Client: The target is a DUF7674 domain-containing protein from Flavobacteriales: MKNNNWTNLVDGKMNPNEYYSEMITEFPILKNEIENEEPEMVHFRMEIFSSYNIEQIKTKKHSELKRCFEFQESRIEKLNHELINAMNVSYCESLLLGECAKEMADIKELMTPKLKRFYEEYGKYYEELTKS

The starting nanobody, numbered sequentially along its chain, is: QVQLVETGGGLVQAGGSLRLSCVASGGSISSHSMGWFRQAPGKERDFVAGILRYTGYQYYQDSVKGRFTISRDNAKNTVYLQMNSLKPEDTAVYYCKAFPTYSGTTGTSTSVWGRGTLVTVSS

Predicted complex (target, then binder):
């Protein structure tokens, strides 16, 4: 890929250690799975969270799903470049292309405003990338 | 549960190349992000390369960037590690891993490791 900014990244100061520490505090059910992955596994740790979100979609637990979206919303403008990349290629991509892709037309309307914009921008970028 | 078997290890001189294969059975690798790790004698197991399950986005330890390439072939249920420009420091047992995801059924990790394949790089 010629341009590293295909994701429209905004570089903040929150690092992966802070981000995942806060995630474990908010979602203690994920603590063991996240901690079993080394801290450097930023994208693979994010896949644990995205699969948790997908489980809430599958089981129609929209209250818990909204908690997941709120967690991302309050942090999305603070993330450093490494986390922004994981948000695109691990989180948004899992929602866009994963097992709940068909549900996302309705589910994205449950997203908080900044997260929804971020998700839709990734979707547009992905469409441009695959247009050829 | 998926099971992983690595092949392709061996003895090679510095500057040489090897291709490792990781064949899965009992499940599909398309459900998992995949990775390669290595463990040198007396060291902890270290990450080498990883590949995400959806678009195949790739990650590399800094010391192998530009020399090693991870790839996957979902139709053959196989993950590869192409290792070029090998150095004696690359000597290790190389392990394939299927990364865990959250499961609502049991909440247990689906992380799986292969048994390893030895790579020896002589000077």
């Amino acid at each position: 890929m010629k341009n590293n900014n295909w994701t429209n990244l905004v570089d903040g100061k929150m690092n992966p250690n802070e981000y995942y520490s806060e995630m474990i505090t908010e979602f203690p059910i994920l603590k063991n799975e996240i901690e079993n992955e080394e801290p450097e596994m930023v994208h693979f740790r994010m896949e644990i969270f995205s699969s948790y979100n997908i489980e809430q979609i599958k089981t129609k637990k929209h209250s818990e799903l909204k908690r997941c979206f709120e967690f991302q919303e309050s942090r999305i403008e603070k993330l450093n470049h490494e986390l922004i990349n994981a948000m695109n290629v691990s989180y948004c991509e899992s929602l866009l292309l994963g097992e709940c892709a068909k549900e996302m037309a309705d589910i994205k309307e449950l997203m908080t405003p900044k997260l929804k914009r971020f998700y839709e921008e990734y979707g547009k970028y992905y469409e441009e990338l695959t247009k050829s | 549960q998926v099971q992983l078997v690595e092949t392709g290890g061996g003895l090679v001189q510095a500057g040489g190349s090897l291709r490792l294969s990781c064949v899965a059975s009992g499940g599909s690798i398309s459900s998992h992000s995949m990775g390669w790790f290595r463990q040198a004698p007396g060291k902890e197991r270290d990450f080498v390369a990883g590949i995400l399950r959806y678009t195949g986005y790739q990650y590399y330890q800094d010391s192998v960037k530009g020399r090693f390439t991870i790839s996957r072939d979902n139709a053959k249920n196989t993950v590869y590690l192409q290792m070029n420009s090998l150095k004696p420091e690359d000597t290790a047992v190389y392990y394939c891993k299927a990364f865990p995801t959250y499961s609502g059924t049991t909440g247990t990790s689906t992380s799986v490791w292969g048994r390893g394949t030895l790579v020896t790089v002589s000077s």

Consultant: All structures here, and all verdicts on whether a change helps binding, are computed rather than measured.

Client: The first trial is M34I, in the binder's CDR1. M34 has no stable contact with the target. What happens?

Consultant: The predicted effect is positive, and this becomes the current lead. I34 makes no stable contact either, and binder Y59 loses a hydrogen bond to target H43. The contacts don't explain the gain.

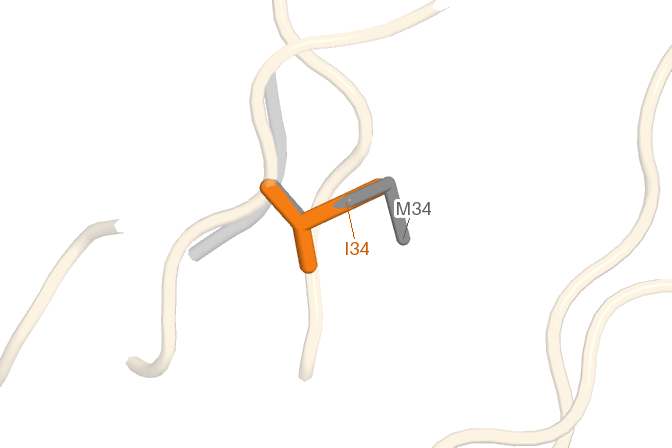
M34I, with the old side chain gray and the new one orange; target residues, blue in close-ups, are too distant to appear. Each close-up shows one of several predicted models, with close polar atoms joined by dashes; the text follows the consensus of the predictions, so the two can differ.

Client: What about S33H with Y57T? In CDR1, S33 lies against target F44 and hydrogen-bonds to E47. In CDR2, Y57 touches target M1 and V89 and hydrogen-bonds to N85.

Consultant: Predicted affinity falls sharply, and no reliable bound structure emerges. Histidine may be too bulky for the serine's spot, but either mutation could be responsible.

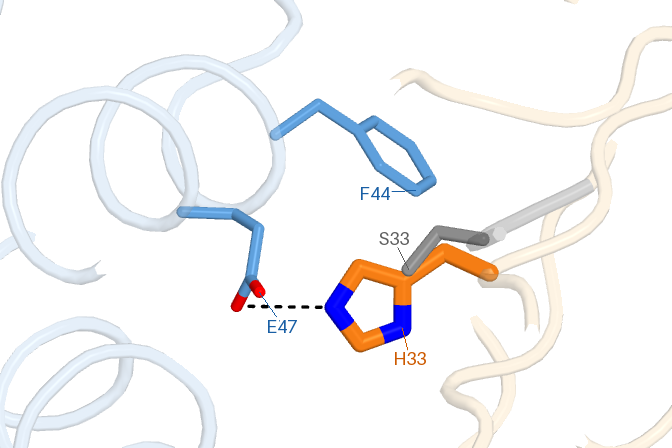
S33H beside target F44 and E47.

Client: Next come T55Q in CDR2 and T106P in CDR3. T55 touches target E93 and Y126 and hydrogen-bonds to E93, including through the backbone. T106 has no lasting contact.

Consultant: The pair is predicted to be beneficial, and both join the current lead. Q55 keeps only the backbone bond to E93, but still touches E93 and Y126 and now reaches L97. P106 rests on target I29, and a backbone bond to target E33 passes from binder S109 to G107. Glutamine's reach or proline's rigid, nonpolar ring could each help.

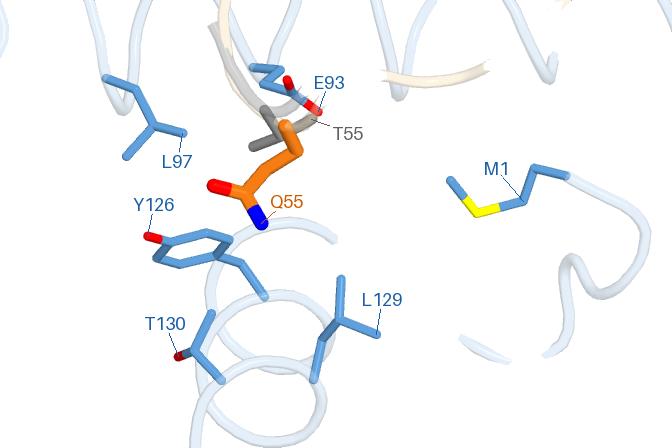
T55Q with target E93, L97, Y126 and nearby residues.

Client: Suppose both become lysine, Q55K and P106K? Q55 currently meets target E93, L97 and Y126, while P106 meets I29.

Consultant: That is predicted to diminish binding. K55 retains E93 and Y126 but loses L97, K106 finds no stable partner, and binder G107 loses its bond to E33. Neither lysine forms a salt bridge, so the pair seems to give up nonpolar packing for nothing.

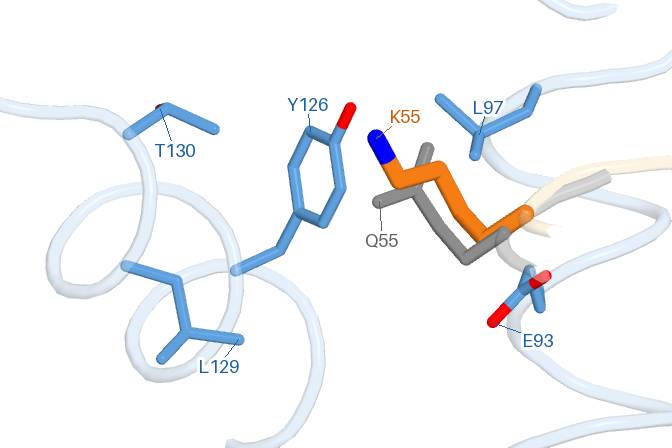
Q55K with target E93, L97, Y126, L129 and T130.

Client: How do L52I and Y54R fare in CDR2? L52 sits against target H43, F44 and V89, and Y54 against E93, S94, L97 and G98.

Consultant: The variant is inferior by the score. I52 keeps only F44, and R54 loses E93, although binder R53 gains a salt bridge to target E47. Leucine's shape and tyrosine's flat ring may fit these surfaces better, but their effects can't be separated.

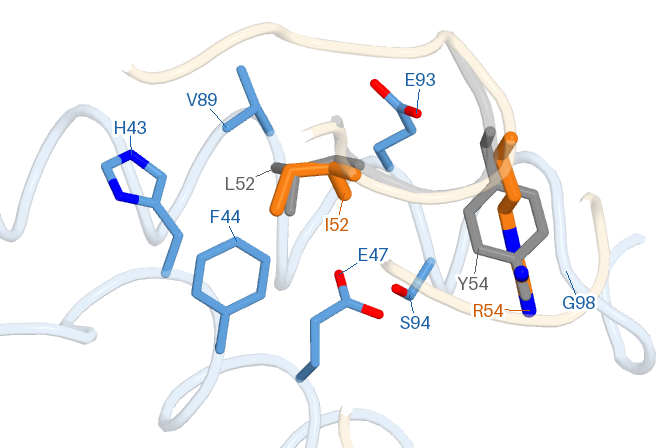
Y54R and L52I amid target residues including F44, V89, E93 and S94.

Client: And S111H in CDR3, where the serine only grazes target E37?

Consultant: Predicted affinity falls. H111 leans on target N36 instead. The contacts give no clear cause, though they show that a new contact need not be a useful one.

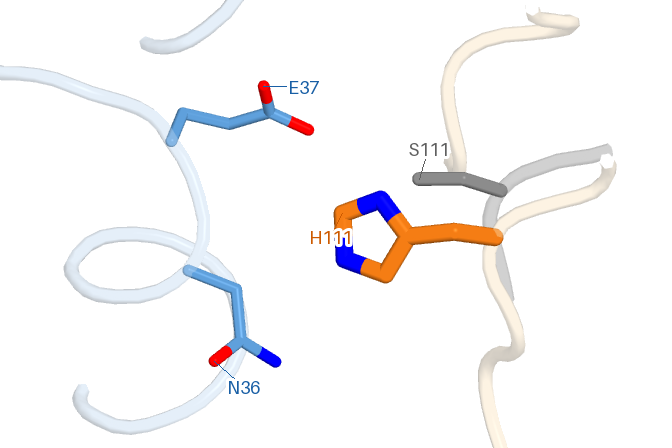
S111H near target N36 and E37.

Client: Y59F removes a hydroxyl in CDR2. In the current lead, Y59 touches target H43 and hydrogen-bonds to the backbone of E40.

Consultant: It is predicted to boost binding and is carried forward. F59 loses the hydrogen bond and lies against H43 and F44. Nonpolar packing seems to matter more here than the hydroxyl, which must shed water to make its bond.

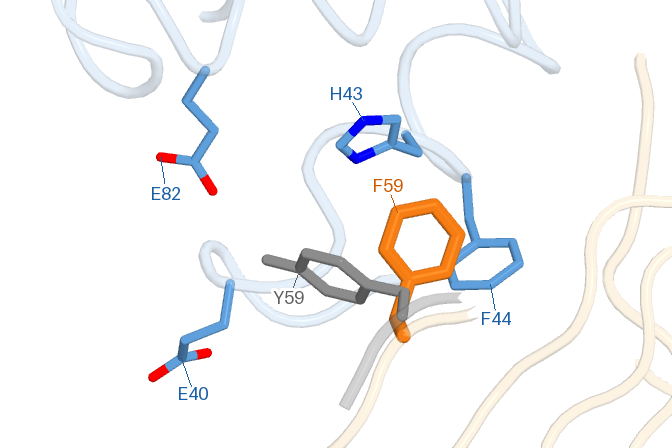
Y59F with target E40, H43, F44 and E82.

Client: What does Y102R do? This CDR3 tyrosine contacts target I29, L30, S51, Y52 and E55, with a backbone hydrogen bond to S51.

Consultant: The predicted effect is negative. R102 leaves that patch for a salt bridge with target E99, close to the like charge of target K58. Binder F99, P100 and T101 lose contacts with M41, E37 and S51 respectively. Binder L52 and Y57 gain H43, and R53 pairs with E47, but these apparently cannot replace an aromatic ring anchoring the loop.

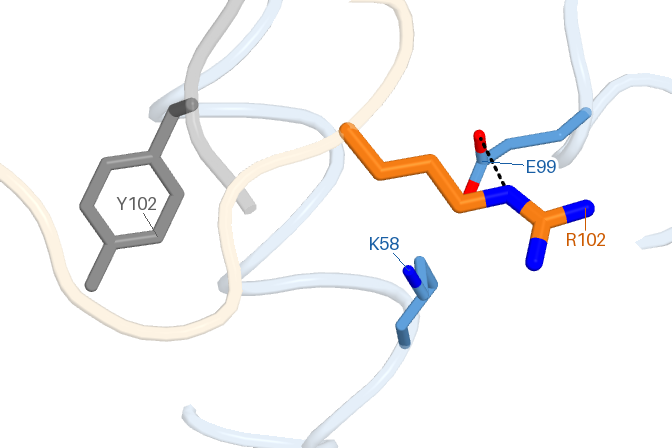
Y102R with target K58 and E99, the old binder superimposed on the new pose.

Client: What about T105D, at a CDR3 position with no stable target contact?

Consultant: It is predicted to be neutral, so T105 stays. D105 has no stable partner either, which probably leaves its charge in water.

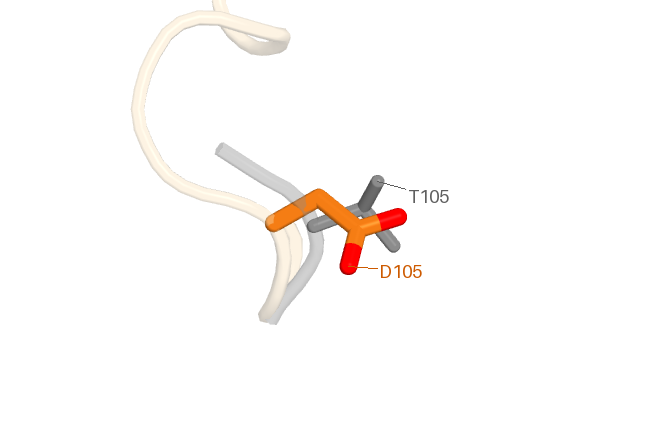
T105D, with no target residue near enough to draw.

Client: Take Y54W with F99L. Y54 covers target E93, S94, L97 and G98, and F99, in CDR3, covers E37, M41 and F44.

Consultant: Together they are predicted to be strongly deleterious, and the binder can't be placed with confidence. Tryptophan might crowd its site, or leucine might underfill the space of the phenylalanine ring. This trial can't tell which.

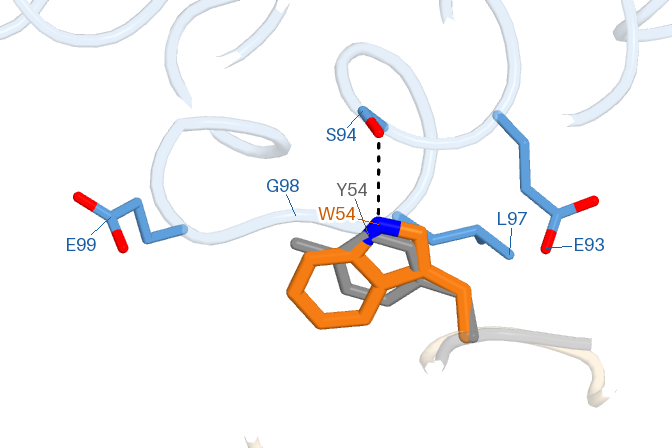
Y54W beside target E93, S94, L97, G98 and E99.

Client: And S103N? That CDR3 serine makes no persistent contact with the target.

Consultant: Predicted affinity is essentially unchanged, and the current lead stands. N103 also stays clear of the target, so exchanging these small polar side chains probably matters little.

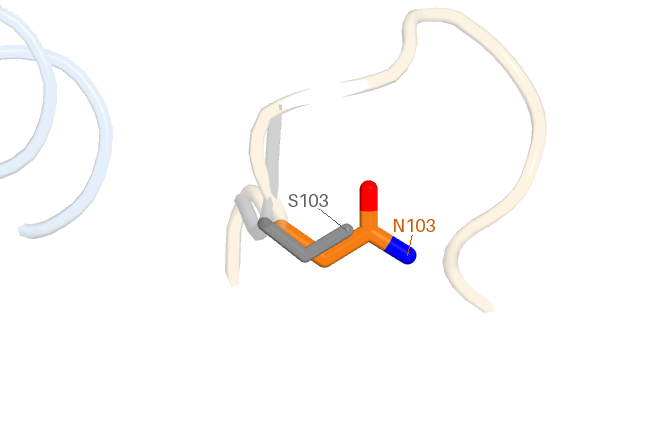
S103N, with no target residue in drawing range.

Client: Now Y57S with G104P. Y57 hydrogen-bonds to target N85 and touches V89, while G104, in CDR3, only brushes E55.

Consultant: This variant is superior by the score and becomes the current lead. S57 keeps V89 but loses the N85 bond, and P104 settles against E55. Proline may hold the loop in its bound shape better than flexible glycine does, though neither mutation can take the credit alone.

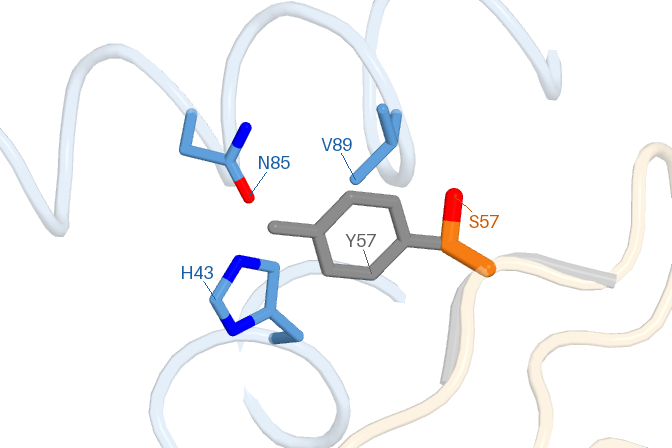
Y57S near target H43, N85 and V89.

Client: How about Y54F with Y102R? Y54 still spans target E93, S94, L97 and G98, and Y102 meets I29, L30, S51, Y52 and E55.

Consultant: Predicted affinity falls steeply. F54 keeps the tyrosine's partners. R102 touches S51 and Y52 and forms a salt bridge with target E33, but loses I29, L30, E55 and the backbone bond. Binder F99, P100 and T101 shed the same contacts as with Y102R alone. That implicates arginine again, although removing the hydroxyl at 54 may add to the cost.

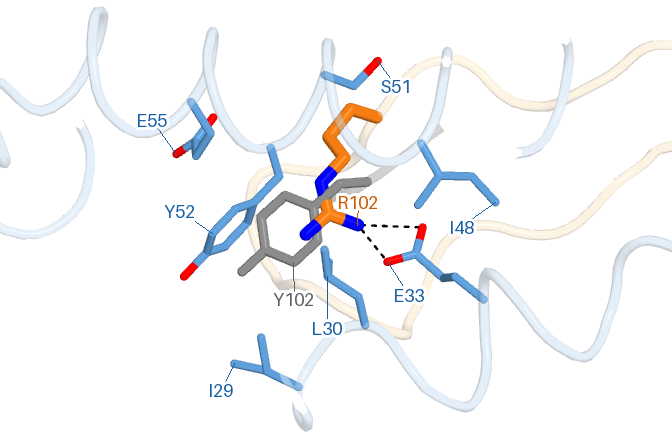
Y102R among target I29, L30, E33, I48, S51, Y52 and E55.

Client: What of S33F with S57Y? S33 touches target F44 and hydrogen-bonds to E47, and S57 touches V89.

Consultant: The predicted effect is strongly negative, with no dependable model of the complex. Earlier leads accommodated Y57, so suspicion falls on F33, which is bulky and cannot hydrogen-bond through its side chain. That fits the S33H result, though position 33 changed alongside 57 both times.

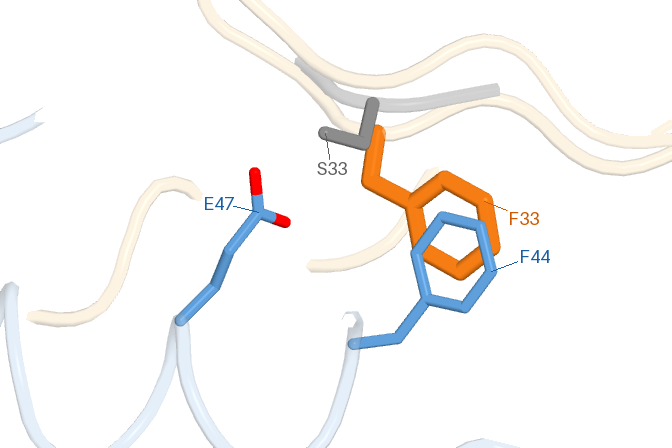
S33F with target F44 and E47, the variant superimposed on the earlier design's pose.

Client: And F59L? In the current lead, F59 rests on target H43.

Consultant: Leucine is predicted to be neutral, so F59 remains. L59 touches H43 and F44, while binder P100 loses target E37. This position seems to need a nonpolar side chain, though not necessarily a ring.

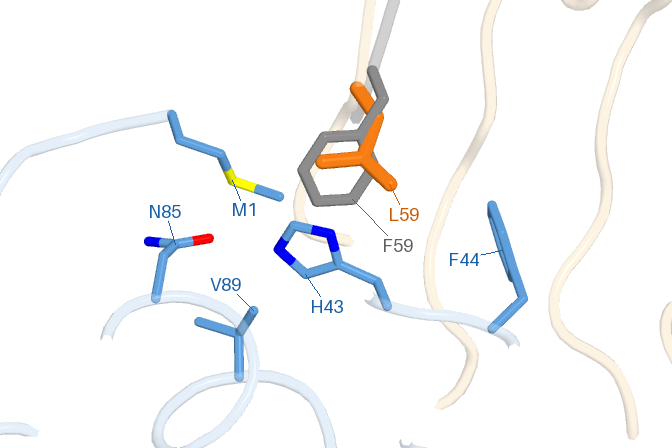
F59L with target H43, F44 and neighboring residues.

Client: What happens with F99V alone? F99 lies against target E37, M41 and F44.

Consultant: It is predicted to diminish binding greatly. V99 reaches only F44, and neighboring P100 loses E37 too. Valine is probably too short to span this surface. With the mutation isolated, this is direct evidence that F99 matters in the model.

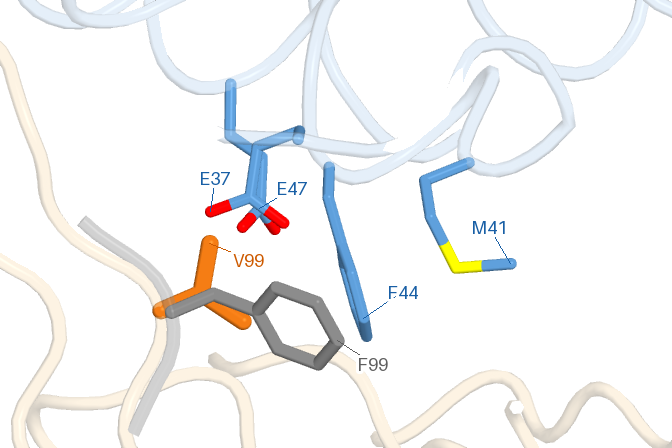
F99V facing target E37, M41, F44 and E47.

Client: Suppose R53G accompanies F99V? R53, in CDR2, has only marginal contact with target E47, while F99 meets E37, M41 and F44.

Consultant: The pair is far inferior by the score, and no trustworthy binding mode appears. F99V alone could account for a large drop. Glycine might also loosen CDR2, but its share is unknown.

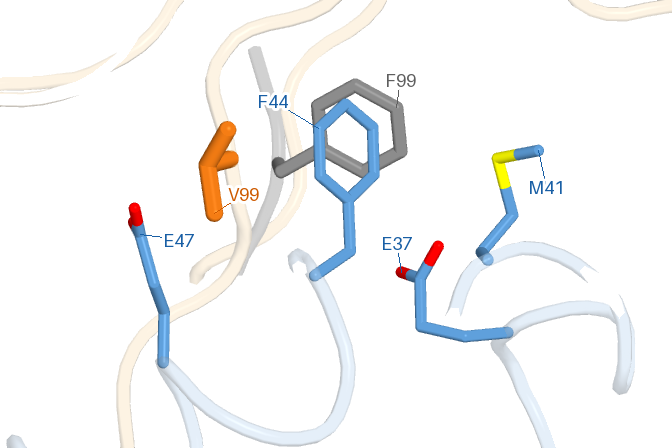
F99V with target E37, M41, F44 and E47.

Client: And F99V with Y102R? F99 holds target E37, M41 and F44, and Y102 holds I29, L30, S51, Y52 and E55.

Consultant: This is predicted to be severely deleterious, and the binder's placement is too uncertain to read contacts. Each mutation was unfavorable alone, and together they remove what look like CDR3's main aromatic anchors.

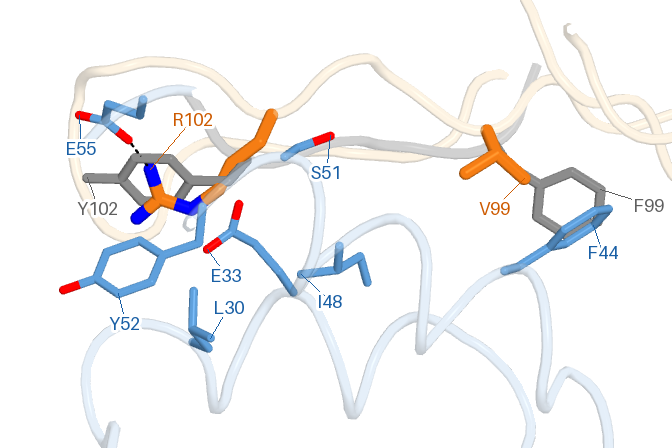
Y102R and F99V with target residues including L30, F44, S51 and Y52.

Client: Which design comes out best overall?

Consultant: The lead from trial 12, carrying M34I, T55Q, Y57S, Y59F, G104P and T106P. It is predicted to bind far better than the start, with a confidently modelled interface. Its sequence is: QVQLVETGGGLVQAGGSLRLSCVASGGSISSHSIGWFRQAPGKERDFVAGILRYQGSQFYQDSVKGRFTISRDNAKNTVYLQMNSLKPEDTAVYYCKAFPTYSPTPGTSTSVWGRGTLVTVSS

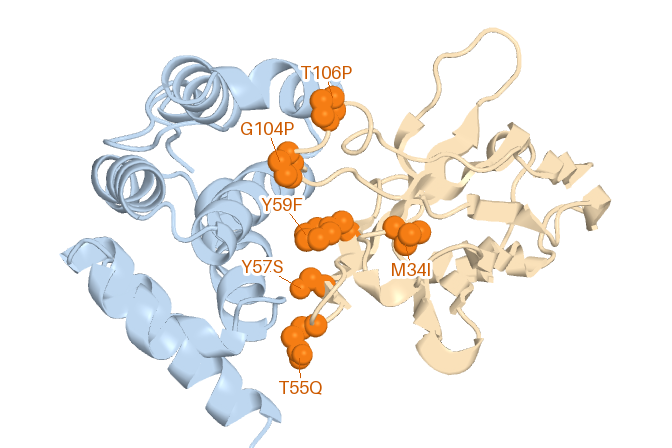
The final complex, with the target pale blue, the binder pale orange and side chains that differ from the start as orange spheres.

Client: So what does this target want from a binder?

Consultant: The predictions favor aromatic anchors in CDR3, with F99 across target E37, M41 and F44, and Y102 on the helical surface around I29, L30, S51 and Y52. Binder K97 pairs with E37 and framework F47 touches M41, though neither was varied.

In CDR2, they favor L52 against target H43, F44 and V89, Y54 over E93, S94, L97 and G98, and uncharged Q55 reaching L97 and Y126. In CDR1, small, polar S33 appears suited to its place by F44 and E47. Evidence for these positions comes from paired mutations, as does that for S57 and the prolines at 104 and 106. Position 59 does well with nonpolar phenylalanine or leucine, and isoleucine is favored at 34 for reasons the contacts don't reveal. Positions 103 and 105 tolerate the polar swaps tried.

The predictions argue against shrinking F99, putting histidine at 111 and, less certainly, adding bulk at 33. They also discourage trading packed side chains for lysine or arginine. Despite the target's many glutamates, new salt bridges never made up for lost packing in these models.